# Editing a minibinder against a HicB-like antitoxin

Let us begin with the surface our binder covers. One part is beta strand, another is the face of a helix, and loops run alongside. Across it, hydrophobic side chains mingle with polar and charged ones. It belongs to a HicB-like antitoxin domain-containing protein from candidate-phyla bacteria.

Here is the target: MPVKRTYVILSYFAVFDPIPTGGYNVTFPDFPGCVTFGRNFEDAKKKAKEVLGLWLEELRLTKEQIPQGSRRPIIDEVQVLVSQR

And here is our starting minibinder, 71 residues long: SEREEFVAALERVLDAADGYSVEELVARIDAVFERYPDVAADYRAAAQEAKDYLAPKGPRRLVKFIRAILR

The binder meets this surface mainly through helices 3 and 4. Every structure and outcome here comes from computation, with nothing measured in an assay. Each trial edits the best design so far, which we call the reference, and is compared with it. Edits always name binder residues.

## Trial 1: A46D

We start in helix 3, where A46 rests against target T36. With A46D, the binder is predicted to grip the target far worse. No reliable arrangement of the complex emerges, perhaps because a charged group is costly in such close quarters.

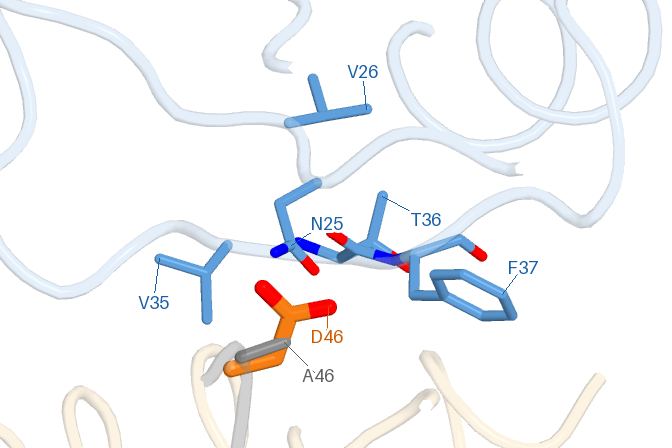
A46D is overlaid on the earlier design's pose near target V35, T36 and F37, with the old side chain gray, the new one orange and target residues blue. Only one of the repeated predictions is pictured each time, with dashes for its possible hydrogen bonds; the description keeps to bonds found in a majority of the models.

## Trial 2: E49T

A turn further along, binder E49 lies against target V35. Once E49T is in the sequence, predicted affinity is about unchanged. Threonine touches the same valine, so this contact probably needs no charge. The reference keeps its glutamate.

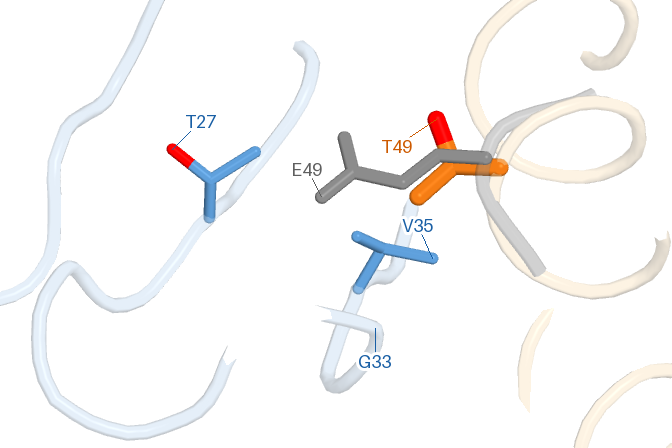
E49T is shown with target T27, G33 and V35.

## Trial 3: L54F

The binder's L54, also in helix 3, contacts target W55. Following L54F, the modelled complex is far less stable. The binder's placement becomes uncertain; a rigid ring may not fit where leucine does.

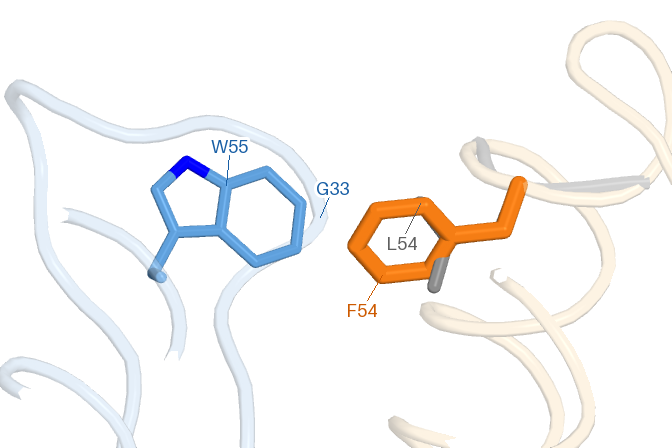
L54F is overlaid on the earlier design's pose beside target G33 and W55.

## Trial 4: R60G+A68L

Now we cross to helix 4. Binder R60 forms a salt bridge with target E58, while A68 only grazes target T36, K47, V51 and L54. Compared with the reference, R60G+A68L produces far looser predicted binding, with no dependable structure to inspect. Glycine gives up the charge and may weaken the helix, and leucine may crowd the interface, but we cannot separate their effects.

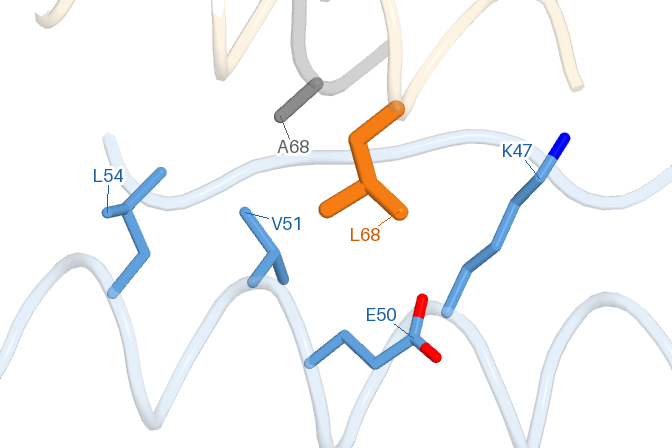
A68L is shown with target K47, E50, V51 and L54.

## Trial 5: F65Y

In helix 4, F65 sits against the target's V51, L54 and W55. Should F65Y be made, recognition of the target is expected to deteriorate sharply. The binder finds no convincing placement. Tyrosine adds only a hydroxyl, but this hydrophobic patch may have neither room nor a partner for it.

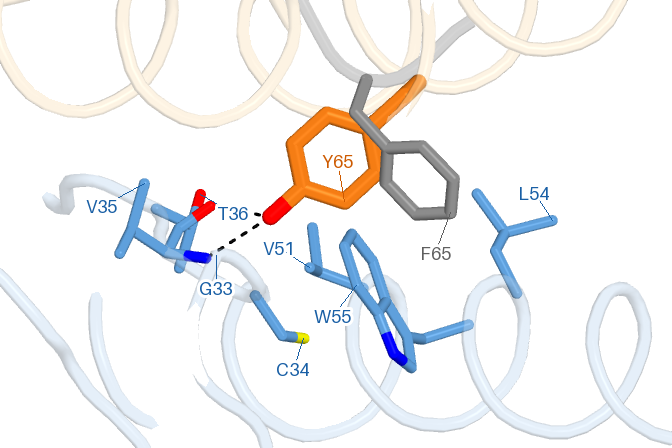
F65Y is shown among target residues including V35, V51, L54 and W55.

## Trial 6: R61H+L70Q

In the same helix, R61 forms salt bridges with target E58 and E64, and L70 brushes target K47. The outcome of R61H+L70Q is a large predicted loss of binding, and the new contacts cannot be trusted. A shorter, mostly neutral histidine probably suits those glutamates poorly, though glutamine may contribute too. Our reference is still the starting design.

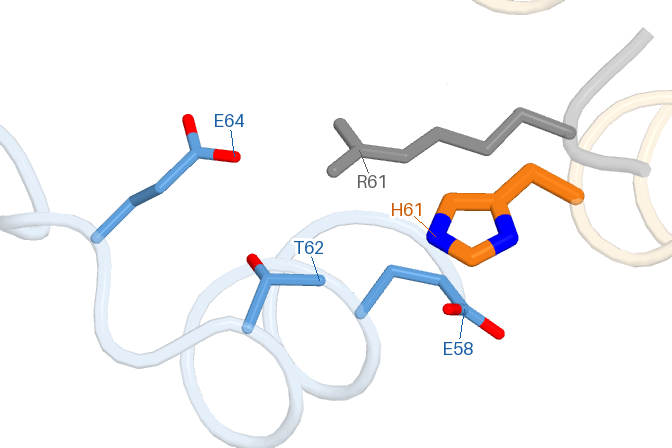
R61H is shown with target E58, T62 and E64.

## Trial 7: A50L

Back in helix 3, A50 scarcely reaches target G33 and V35. With A50L, the binder is predicted to grip the target better. Leucine settles against V35, plausibly filling space that alanine leaves empty. Elsewhere, binder Y53 gains contact with target W55, and binder K64 and F65 with target E58, while binder I69 loses its packing against target V35 and T36. We carry A50L forward.

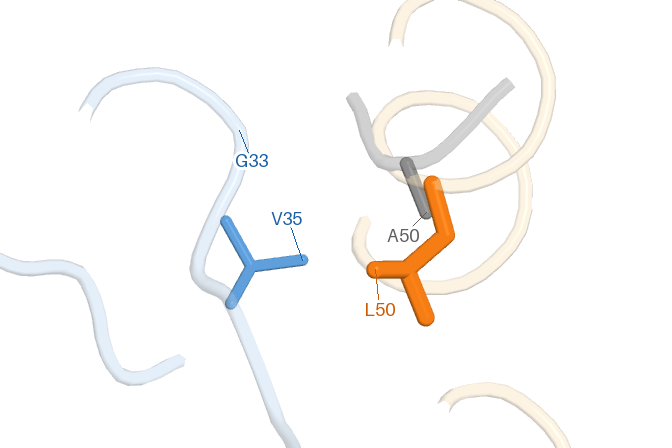
A50L is shown with target G33 and V35.

## Trial 8: R61P

In this reference, binder R61 lies along target E58 and pairs with target E64. Once R61P is in the sequence, predicted affinity is lower. Proline hardly reaches E58, the salt bridge disappears, and binder K64 stops packing against E58, although binder R71 gains a backbone hydrogen bond to target K47. Losing a long, positive side chain beside acidic residues is the likely cost, so arginine stays.

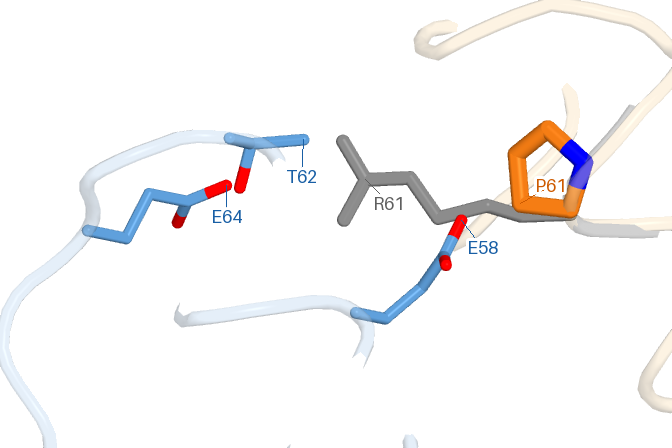
R61P is shown with target E58, T62 and E64.

## Trial 9: A46F

We return to binder A46 and its contact with target T36. Following A46F, the modelled complex is far less stable. Notice that the ring touches more of the target: N25, V35, T36 and F37. Yet despite some gains elsewhere, binder D42 loses its packing against target I19 and F37. The extra bulk may prop the neighboring interface open.

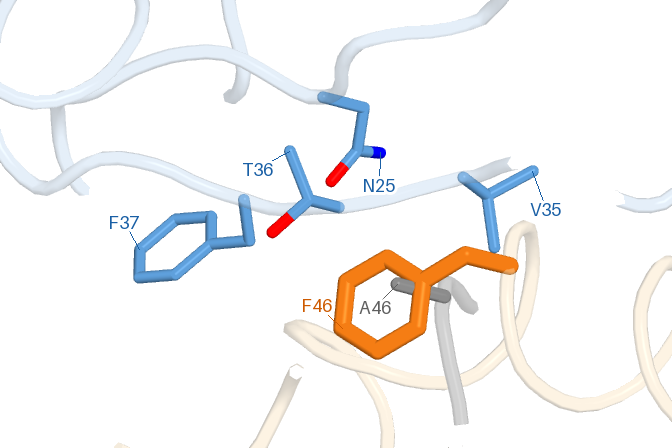
A46F is shown with target N25, V35, T36 and F37.

## Trial 10: A16E+A45R

Binder A16, in helix 1, has no steady target contact, and A45, in helix 3, just brushes target N25. Compared with the reference, A16E+A45R produces tighter predicted binding. Arginine lies against N25 and forms a salt bridge with target D17, while binder E16 makes no lasting contact. The new charge pair is a plausible explanation, but neither edit is tested alone. Both join the reference.

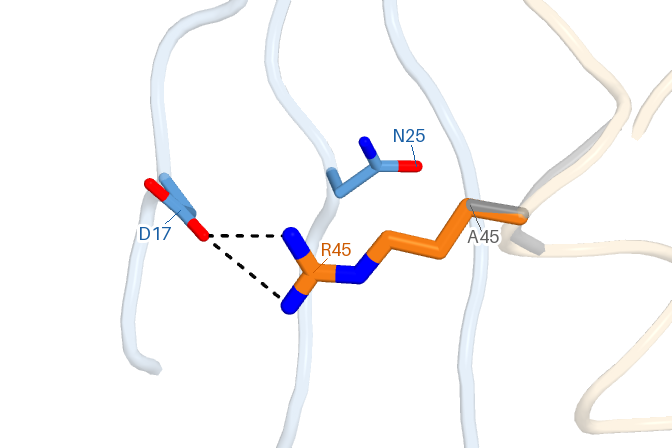
A45R is shown with target D17 and N25.

## Trial 11: L50E

Binder L50 currently rests on target V35. Should L50E be made, recognition is expected to deteriorate. Glutamate still touches the valine, and binder R61 even regains a salt bridge with target E58. Reach alone seems insufficient, since a carboxylate is a poor match for a hydrophobic neighbor. We keep leucine.

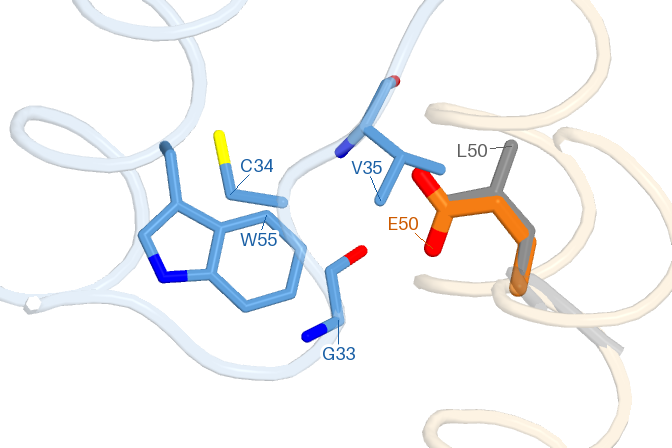
L50E is shown with target G33, C34, V35 and W55.

## Trial 12: I69L

Near the end of helix 4, I69 makes a backbone hydrogen bond to target K47. The outcome of I69L is a predicted gain in binding. Leucine keeps that bond and adds packing against target T36 and F37. The side chains are the same size, so moving the branch outward probably improves the fit. I69L enters the reference.

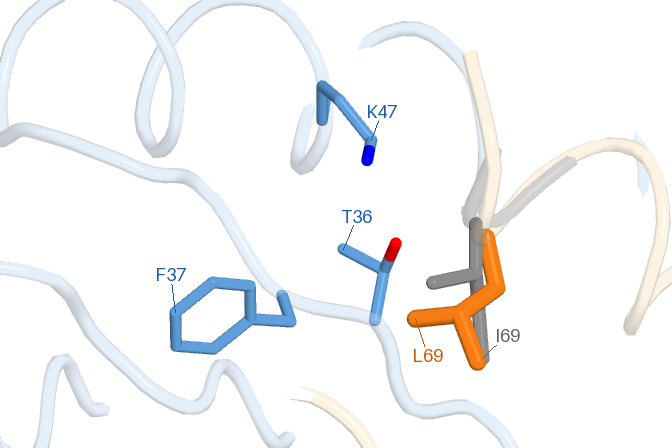
I69L is shown with target T36, F37 and K47.

## Trial 13: A46P+L50Q

In helix 3, A46 contacts target T36 and L50 contacts target V35. With A46P+L50Q, the binder is predicted to grip the target far worse. Proline shifts to V35, glutamine touches that valine and hydrogen-bonds to its backbone, and binder R45 leaves target N25. Proline may distort the helix, and glutamine may be too polar; either could be responsible.

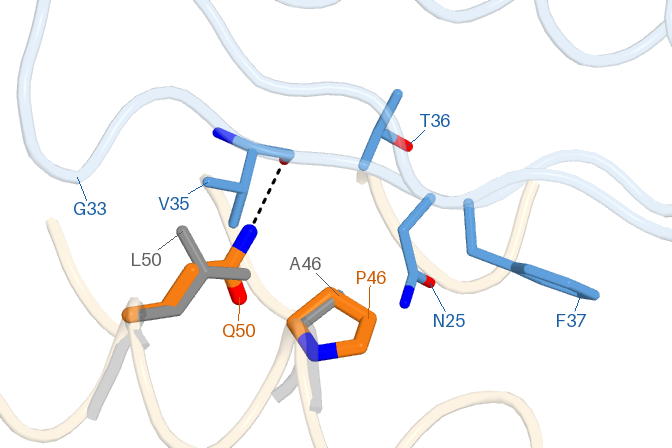
A46P+L50Q is shown with target N25, G33, V35, T36 and F37.

## Trial 14: F65W

Binder F65 now touches the target's V51, L54, W55 and E58. Once F65W is in the sequence, predicted affinity is far lower. Tryptophan keeps those partners, but look around it. Binder L54 loses target W55, binder R60 loses its salt bridge to target E58, and binder A46 moves from target T36 to V35. The larger ring appears to displace its neighbors.

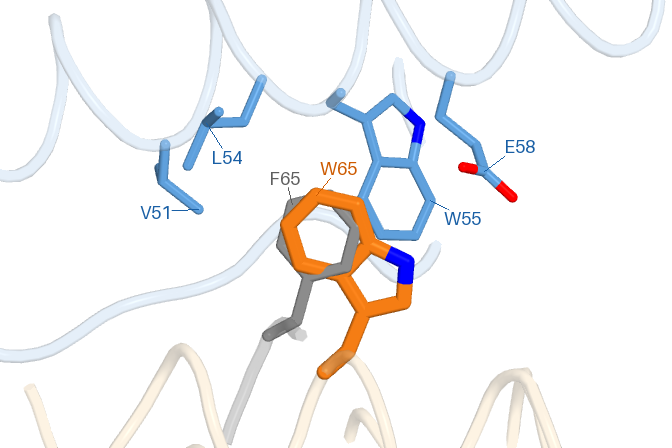
F65W is shown with target V51, L54, W55 and E58.

## Trial 15: D42Y+L69Y

In helix 3, D42 touches target I19 and F37 and hydrogen-bonds to target T21. Binder L69 meets target T36, F37 and K47. Following D42Y+L69Y, the modelled complex is far less stable. Y42 touches target I19 and T21, and Y69 touches target V35, T36 and F37, but the hydrogen bonds to T21 and K47 are gone, along with some packing elsewhere. One or both rings may be too bulky.

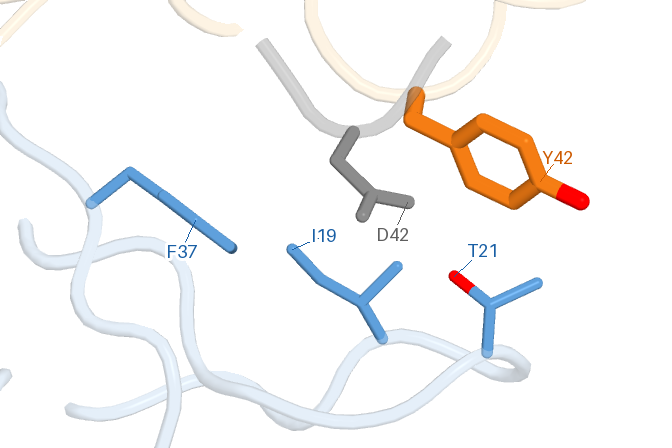
D42Y is shown with target I19, T21 and F37.

## Trial 16: E49L+L50W

Binder E49 and L50 both lean on target V35. Compared with the reference, E49L+L50W produces far looser predicted binding. No credible complex emerges. Tryptophan may overfill the space that suits leucine, although we cannot rule out harm from E49L.

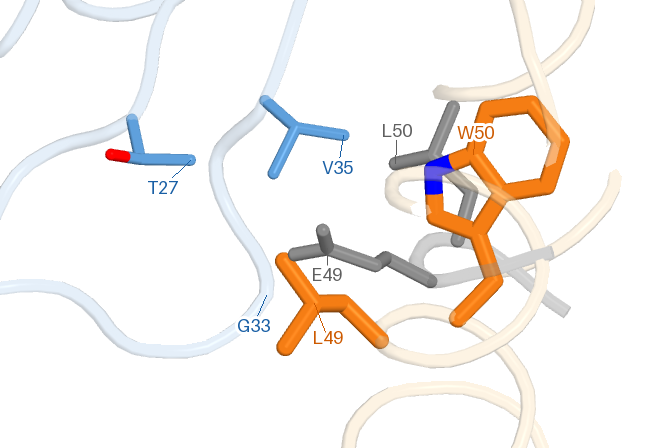
E49L+L50W is shown with target T27, G33 and V35.

## Trial 17: L69A

Binder L69 rests against target T36 and F37, with a backbone hydrogen bond to target K47. Should L69A be made, recognition is expected to deteriorate sharply. Alanine retains all these partners, so the local contacts do not explain the result. A smaller side chain may let the binder shift: its R45 loses target D17 and N25, while its K57 gains a salt bridge to target E64.

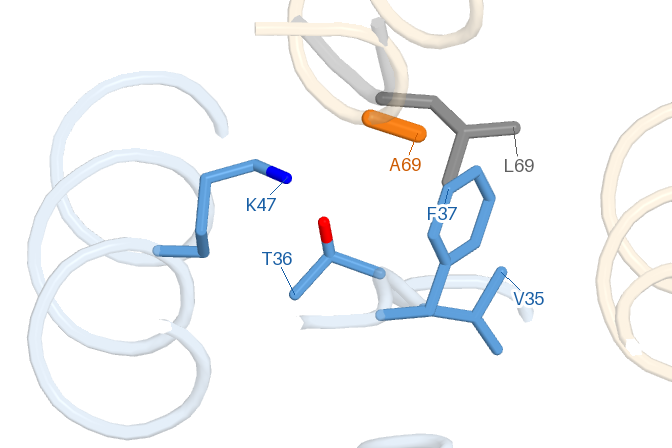
L69A is shown with target V35, T36, F37 and K47.

## A16E+A45R+A50L+I69L

Our best design carries A16E+A45R+A50L+I69L. It is predicted to bind far better than the start, and its interface is modelled with confidence.

Here is its sequence: SEREEFVAALERVLDEADGYSVEELVARIDAVFERYPDVAADYRRAAQELKDYLAPKGPRRLVKFIRALLR

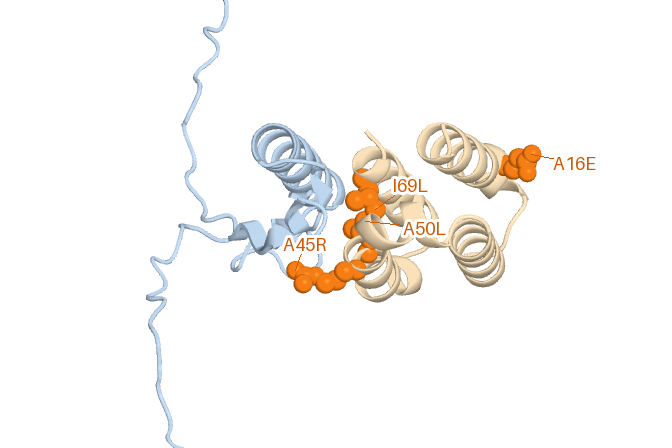
The whole final complex shows the target in pale blue and the binder in pale orange, with the side chains of A16E+A45R+A50L+I69L as orange spheres.

## What this target wants

So what do the predictions favor? At the center, they favor hydrophobic side chains of closely matched size. That means phenylalanine at binder position 65 against target V51, L54 and W55, and leucines at binder positions 50, 54 and 69 against target V35, W55 and the T36–F37 stretch, respectively. Binder position 46 does best as a small alanine, while 49 accepts glutamate or threonine.

Around that center, the predictions favor complementary polar groups. Binder R60, R61 and K64 face the acidic patch of target E58 and E64, binder R45 pairs with target D17, and binder D42 hydrogen-bonds to target T21. Of these positions, only 61 is edited alone, so the others are less certain.

The predictions argue against negative charge at binder positions 46 and 50, aromatic rings at 46 and 54, tyrosine or tryptophan at 65, proline at 61 and alanine at 69. When a side chain gains contacts on this surface, check that its neighbors keep theirs.